Researcher: The target is a STAS/SEC14 domain-containing protein from Pseudomonadota: MGHTVFLSDCGRFVGCRVHEDVTIERARRFTEDTVAFGKARRITLFLYDVRGARNIETVFHNYRFANEDMARLNVNRAGSVAVVTDPDDHSHDFVETAVRNAGYDVRMFGDYDSAVCWLLTRQRPALGAQQ

The starting binder is a nanobody: EVQLVESGGGLVRAGGSLRLSCAASLRTSTFSIIGMGWFRQDPGKEREFVAAIRWSDGSISYPDSVKGRFTISKDNARNAVYLQMNNLKPEDTAVYYCAVLLFDRVSKTFPIYWGQGTQVTVSS

Structure prediction before any mutation:
């Protein structure tokens, strides 16, 4: 089993735990599954837990993923994505930078609780109504 | 502003070896190299990934079709990559292209530059 998609206990974000090292084909698959799960529930907050999984894909394919595949997979540009990594795992750094540069709201965290905390602050206020 | 110079292609018999070389000439100081690699293309087909190396940590990737036969290496001082191709098979016949992915600090973009390509032909 390569990944597990779940609804958070609080019901406010969709999570994806990735169980194997990341290639572009695996990333397309788990992103597609996770995005579809969130769309069915009208959820725009996502958490990808890649602890224990390294990004073994080329920088060229990660660049294409950020700039082409995410759009093809209907990743919501208005949504927010937290990525949980092991603190010493730098293999995901480039893809985060490329995804952010492509206009997506993404951030990496060294622990799950910090990622959840940040993700829940990203819930967009209604246009002007709450601020 | 960026030029890639490839060399090392040619004709070899199946089982033989070739070594490809590629050097990037960076005319401006605002570029930094994110990674370099090799792709190949048969006429009428899409360009296929062959090997890549990440500049920051030296991480290397290959598709299954070339693992154990091809080795990519880099020379930071020359902004160069090399592809050692061993145990070549007829299906390795293609035009091989060098590529560099850069970060441009001024534009905040990630441009990709491609070499002209070098023919590798493996006869039965």
């Amino acid at each position: 089993m390569g990944h597990t998609v779940f609804l958070s206990d609080c019901g406010r974000f969709v999570g994806c735990r990735v169980h194997e090292d990341v290639t572009i084909e695996r990333a397309r698959r788990f992103t597609e599954d996770t995005v579809a799960f969130g769309k069915a529930r009208r959820i725009t907050l996502f958490l990808y837990d890649v602890r224990g999984a390294r990004n073994i894909e080329t920088v060229f394919h990660n660049y294409r993923f950020a700039n082409e595949d995410m759009a093809r997979l209907n990743v919501n540009r208005a949504g927010s994505v937290a990525v949980v990594t092991d603190p010493d795992d730098h293999s995901h750094d480039f893809v985060e930078t490329a995804v952010r540069n492509a206009g997506y709201d993404v951030r990496m965290f060294g622990d799950y609780d910090s990622a959840v905390c940040w993700l829940l602050t990203r819930q967009r206020p209604a246009l002007g109504a709450q601020q | 502003e960026v030029q890639l110079v490839e060399s090392g292609g040619g004709l070899v018999r199946a089982g033989g070896s070739l070594r490809l070389s590629c050097a990037a000439s960076l005319r401006t100081s605002t570029f930094s190299i994110i990674g370099m690699g090799w792709f190949r293309q048969d006429p009428g087909k899409e360009r296929e990934f062959v090997a890549a190396i990440r500049w920051s940590d030296g991480s290397i990737s290959y598709p299954d079709s070339v693992k154990g036969r091809f080795t990519i290496s880099k020379d930071n001082a020359r902004n160069a990559v090399y592809l050692q191709m061993n145990n070549l098979k007829p299906e390795d016949t293609a035009v091989y292209y060098c590529a560099v992915l850069l970060f441009d600090r001024v534009s905040k973009t990630f441009p990709i530059y491609w070499g002209q390509g070098t023919q590798v032909t493996v006869s039965s």

How does it sit?

Modeller: Every structure and outcome here is a computed prediction, not a laboratory measurement. Numbering runs sequentially along each chain, not by an antibody scheme.

The binder covers a largely hydrophobic, helical patch. Its Phe39, Ala52 and Ala99 meet target Phe60, while Phe49 lies against target Thr58 and His61. From CDR3, Leu101 contacts target Val59, Phe60, Tyr63 and Phe94, and Phe110 and Ile112 rest on Tyr63.

Researcher: In the binder, Ile34 of CDR1 touches target Val59 and Phe94, while Ser56 of CDR2 has no steady partner. Would I34M/S56N hurt the grip?

Modeller: No, the predicted grip improves, and both substitutions stay. Met34 keeps Phe94 but leaves Val59, and Asn56 grazes target His90 and Asp93. Binder Arg54 gains a hydrogen bond to the target's Asn55 backbone, and Phe110 reaches target Ala98. Neither substitution can be credited alone.

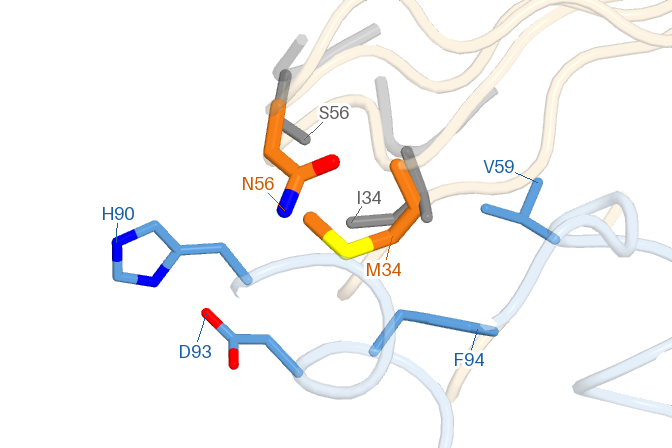
I34M/S56N beside target Val59, His90, Asp93 and Phe94, with old side chains gray, new ones orange and target residues blue. Here and below, any dashes link polar atoms that lie close in one sampled model; only those that persist from model to model count as bonds in the text.

Researcher: Binder Phe110 lies against target Tyr63, Phe94, Thr97, Ala98 and Asn101. Assume F110L were introduced. Is binding predicted to drop?

Modeller: Yes, sharply, with no reliable placement on the target. Leucine is hydrophobic too, but probably cannot replace a flat ring between these aromatic neighbours.

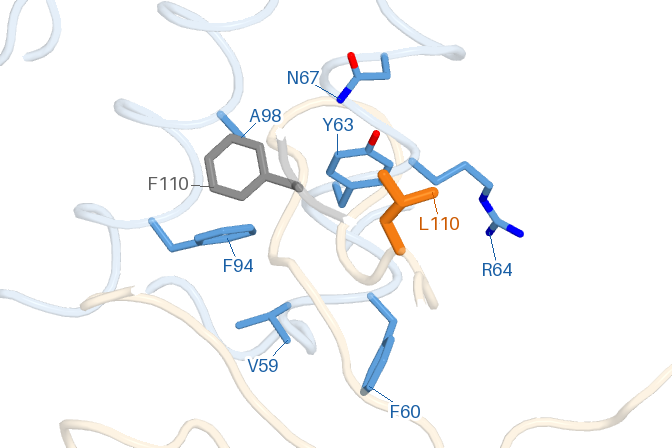
F110L overlaid on the earlier pose, near target Tyr63, Phe94 and Ala98.

Researcher: Binder Gly35, in CDR1, brushes target Val59 and Phe60. What does G35A do to the interaction?

Modeller: It loosens it greatly in the prediction, leaving no dependable pose. Perhaps even a methyl group crowds this spot, or the backbone needs glycine's freedom.

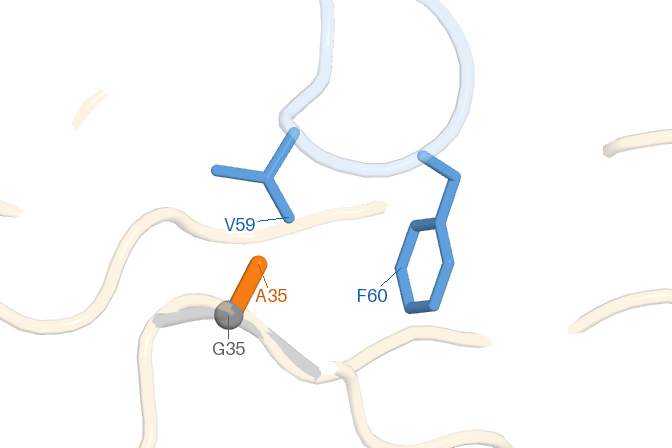
G35A overlaid on the earlier pose, near target Val59 and Phe60.

Researcher: Binder Gly37 just reaches target Phe60. Suppose someone swapped in G37P. Would that be an upgrade?

Modeller: No, a large predicted downgrade, and the arrangement becomes uncertain. Proline adds bulk and removes a backbone hydrogen-bond donor, which may disturb the surface that receives Phe60.

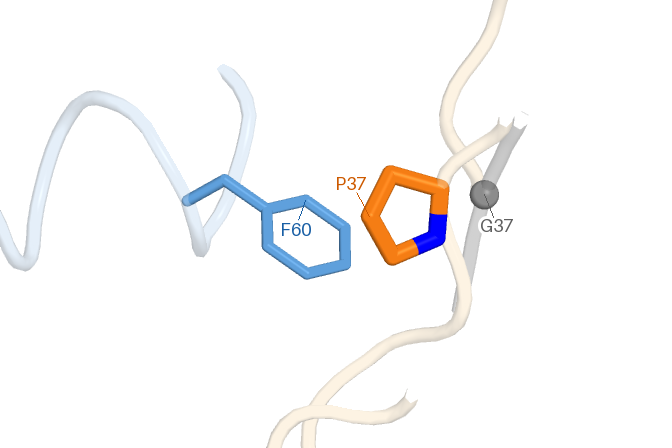
G37P overlaid on the earlier pose, near target Phe60.

Researcher: Binder Arg54, in CDR2, hydrogen-bonds to the backbone of target Asn55 and Ser91 and leans on Val59 and Ser91. Gly35 still skims Val59 and Phe60. Does G35D/R54N reduce affinity?

Modeller: Yes, predicted affinity falls steeply, and no convincing complex forms. Aspartate puts bulk and charge beside hydrophobic residues, while asparagine lacks arginine's reach. Either could contribute.

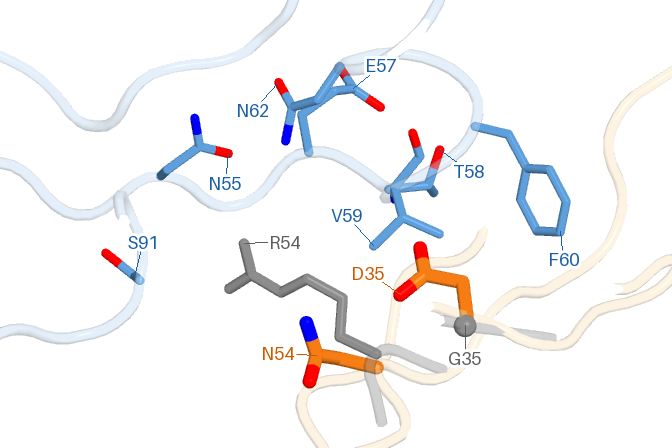
G35D/R54N overlaid on the earlier pose, near target Asn55, Val59, Phe60 and Ser91.

Researcher: Binder Ser61, in CDR2, has only glancing contact with target Ile56 and Thr58. Would S61R hurt how it sticks?

Modeller: No, it is predicted to help greatly, and it joins the best design so far. Arg61 forms a salt bridge with target Glu57 and lies along Thr23, Ile56, Glu57 and Thr58. Its length and positive charge apparently suit this loop, outweighing the loss of Arg54's bond to target Ser91 and Phe110's contact with Asn101.

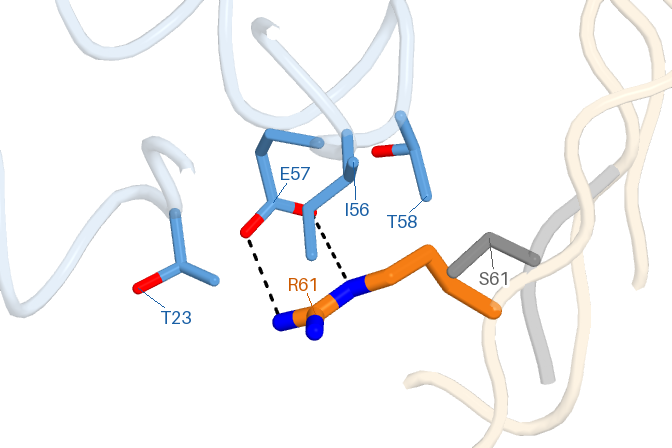
S61R with target Thr23, Ile56, Glu57 and Thr58.

Researcher: Return to binder Gly37, at the edge of target Phe60. Would the G37W variant weaken the grip?

Modeller: Yes, the predicted grip is far weaker, with no trustworthy pose. As with proline, the likely problem is filling space that Phe60 needs.

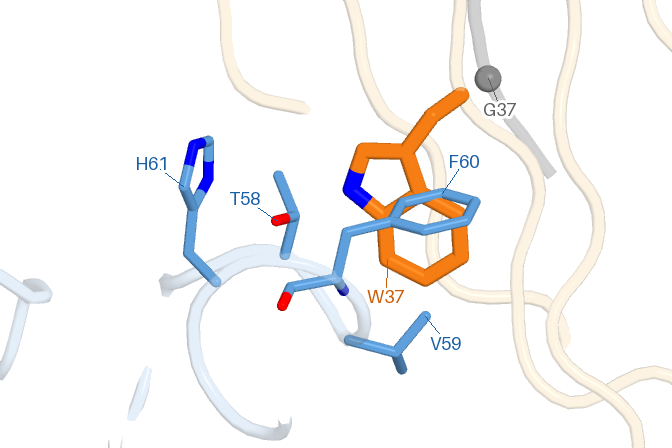
G37W overlaid on the earlier pose, near target Thr58, Val59, Phe60 and His61.

Researcher: Binder Ser59, in CDR2, makes no lasting target contact. With S59L, is binding predicted to drop?

Modeller: No, it is predicted to rise, so Leu59 is carried forward. It settles against target Ile56, plausibly burying hydrophobic surface that serine left exposed. Arg61 packs less against Glu57 but keeps the salt bridge.

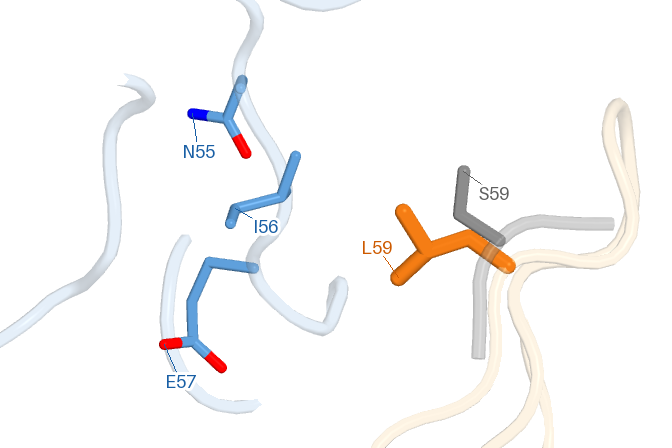
S59L with target Asn55, Ile56 and Glu57.

Researcher: Binder Arg54 now bonds to the backbone of target Asn55 and Glu57 and touches Val59. Say what R54N alone does to the interaction.

Modeller: The modelled interaction loosens. Asn54 touches target Thr58 and bonds to the Val59 backbone, and binder Met34 picks up Val59. These gains seem not to repay the bonds that the longer arginine makes to the loop.

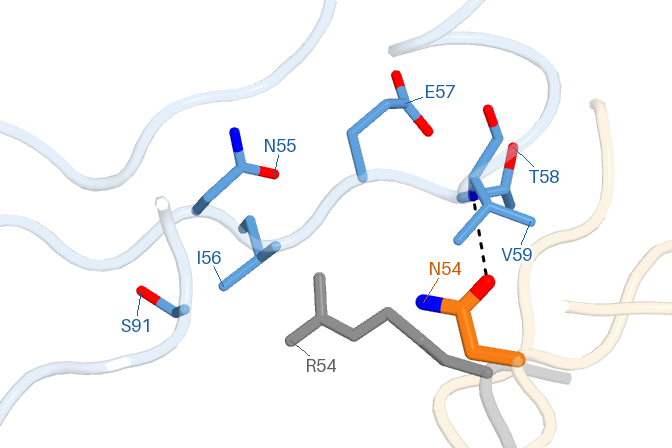
R54N with target Asn55, Glu57, Thr58 and Val59.

Researcher: Binder Arg61 pairs with target Glu57 and touches Thr58, while Phe110 contacts Tyr63, Phe94, Thr97 and Ala98. Would R61Y/F110Y be an upgrade?

Modeller: No, a major predicted downgrade, without a settled pose. Tyr61 cannot form the salt bridge, and Tyr110 brings a hydroxyl into mostly hydrophobic surroundings. Their effects cannot be separated here.

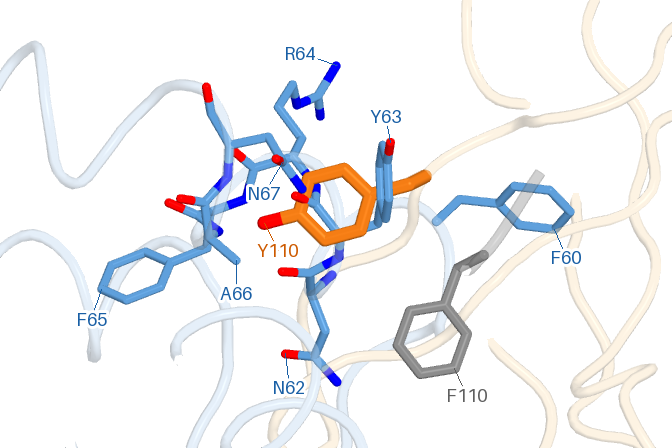
F110Y, from R61Y/F110Y, overlaid on the earlier pose near target Phe60, Tyr63 and Asn67.

Researcher: Binder Gly37 borders target Phe60, and Leu59 rests on Ile56. Does G37V/L59Y reduce affinity?

Modeller: Yes, heavily in the prediction, and the binder's position is unresolved. Crowding by Val37 would fit the other substitutions there, so this says little about Tyr59.

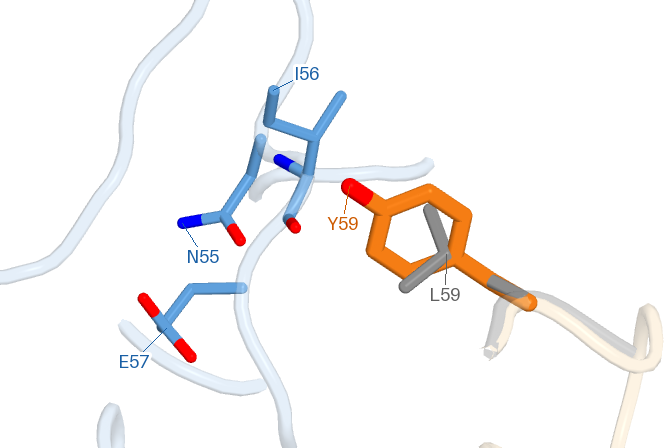
L59Y, from G37V/L59Y, overlaid on the earlier pose near target Asn55, Ile56 and Glu57.

Researcher: Take binder Phe110 again, against target Tyr63, Phe94, Thr97 and Ala98. Would F110W hurt how it sticks?

Modeller: Yes, it is predicted to hurt. Trp110 keeps those partners and adds target Asn101, while binder Ile112 reaches Phe60. The contacts don't explain the decline, though the larger ring may fit less comfortably.

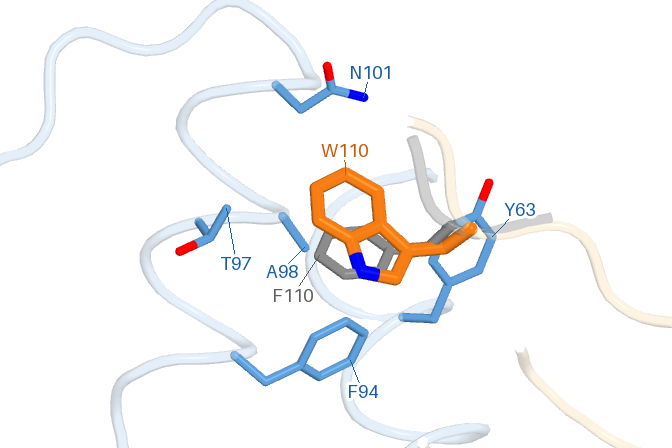
F110W with target Tyr63, Phe94, Thr97, Ala98 and Asn101.

Researcher: Binder Leu59 sits against target Ile56. Would the L59T variant hurt the grip?

Modeller: Yes, predicted binding weakens. Thr59 still touches Ile56, and Arg61 regains packing on Glu57, but a shorter, more polar side chain probably covers Ile56 less well.

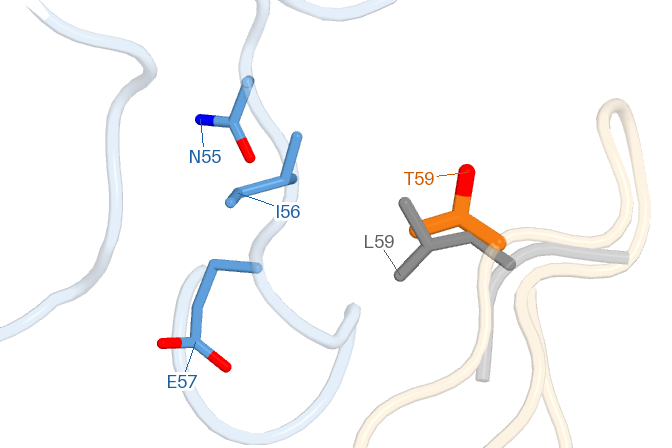
L59T with target Asn55, Ile56 and Glu57.

Researcher: Assume R61S were introduced, reverting the binder arginine that pairs with target Glu57 and touches Thr58. Is binding predicted to drop?

Modeller: Yes, a long way. Ser61 only grazes target Ile56 and Thr58. Binder Arg54 gains contact with target Ser91, and Phe110 with Asn101, but these apparently cannot replace the salt bridge and arginine's packing.

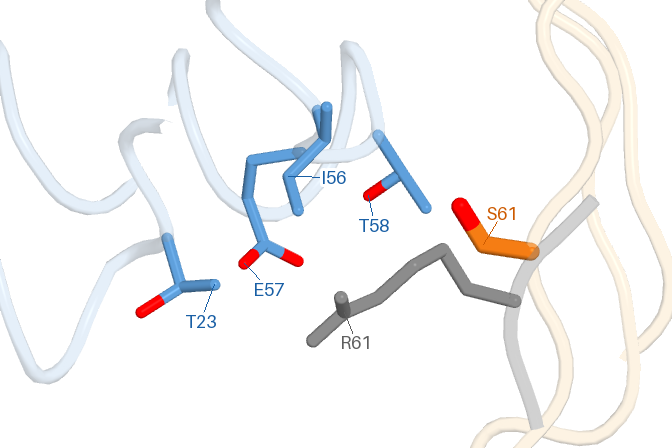
R61S with target Thr23, Ile56, Glu57 and Thr58.

Researcher: Binder Arg54 holds the backbone of target Asn55 and Glu57, and Arg61 pairs with Glu57's charge. What does R54N/R61S do?

Modeller: It greatly loosens the predicted interaction. Asn54 again shifts to target Thr58 and the Val59 backbone, and Ser61 skims Glu57, Thr58 and His61. Binder Leu59 gains Glu57, while Phe49 loses Thr58. Each substitution is unfavorable alone, and the pair probably leaves this loop poorly anchored.

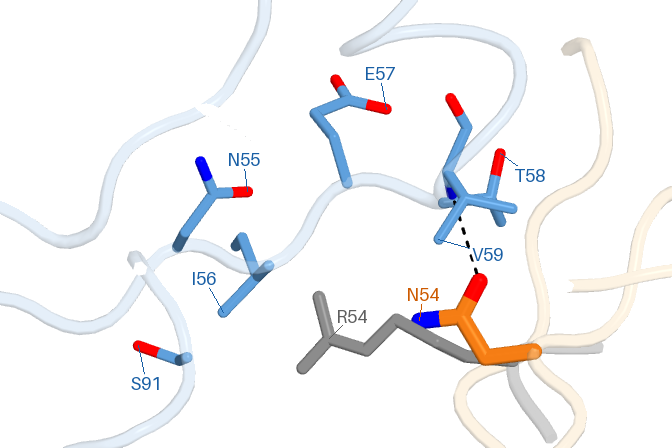
R54N, from R54N/R61S, with target Asn55, Glu57, Thr58 and Val59.

Researcher: Suppose F110R replaced the binder ring lying on target Tyr63, Phe94, Thr97 and Ala98. Would that be an upgrade?

Modeller: No, a severe predicted downgrade, with no credible binding geometry. A flexible, charged side chain likely suits this site poorly, since only aromatic residues hold a pose here.

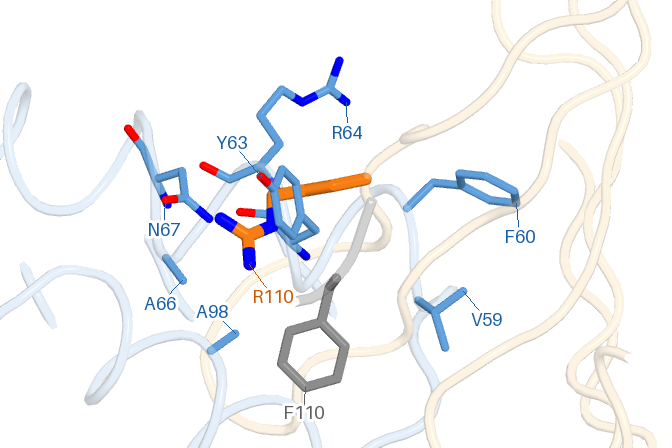
F110R overlaid on the earlier pose, near target Tyr63, Arg64 and Ala98.

Researcher: Binder Leu59 contacts target Ile56, and Ala99 in CDR3 contacts Phe60. Does L59I/A99N reduce affinity?

Modeller: Yes, predicted affinity is much lower. Both positions keep their partners, and Arg61 adds packing on Glu57, so the contacts offer no clear cause. A larger, polar Asn99 may sit badly against Phe60, but isoleucine's different branching could also matter.

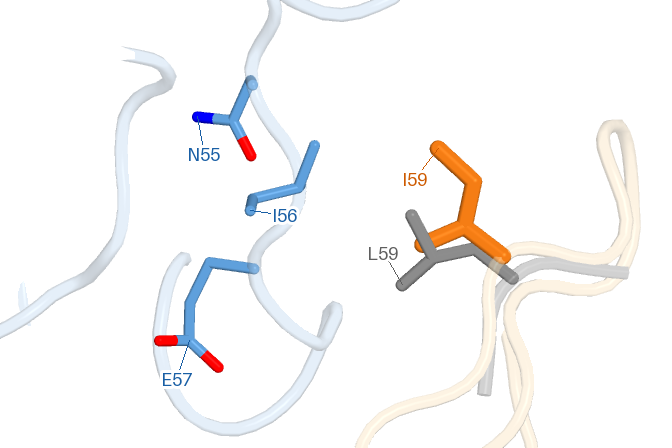
L59I, from L59I/A99N, with target Asn55, Ile56 and Glu57.

Researcher: Which design comes out best overall?

Modeller: The one carrying I34M/S56N/S59L/S61R, with a confidently modelled interface and far better predicted binding than the start: EVQLVESGGGLVRAGGSLRLSCAASLRTSTFSIMGMGWFRQDPGKEREFVAAIRWNDGLIRYPDSVKGRFTISKDNARNAVYLQMNNLKPEDTAVYYCAVLLFDRVSKTFPIYWGQGTQVTVSS

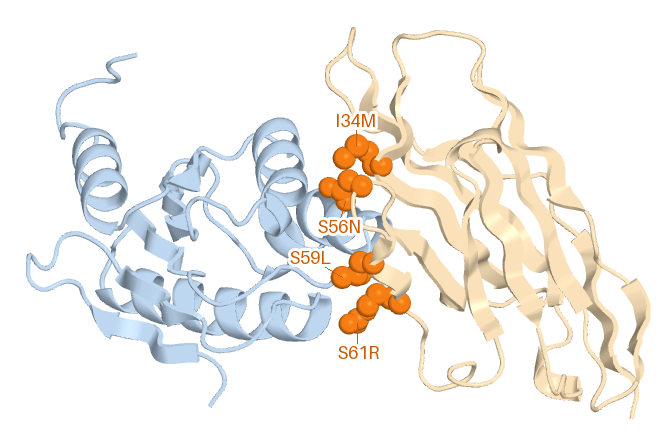
The final complex, with the target pale blue, the binder pale orange and the side chains that differ from the start as orange spheres.

Researcher: What does this target want from a binder?

Modeller: The predictions favor a close hydrophobic fit on the helices, plus a hold on the neighbouring loop. On that loop, they favor binder Arg61 for the charge of target Glu57, Arg54 for the backbone of Asn55 and Glu57, and Leu59 to cover Ile56. Shorter side chains fare worse at all three.

On the helices, they favor phenylalanine at binder position 110, against target Tyr63 and Phe94, over leucine, arginine or tryptophan. Binder Phe39, Phe49, Ala52, Leu101 and Ile112 provide the surrounding packing, though none is varied. Met34 and Asn56 are supported only as a pair.

Near target Val59 and Phe60, the predictions favor leaving room: keep binder Gly35 and Gly37 and, less certainly, Ala99, and avoid added bulk or charge there.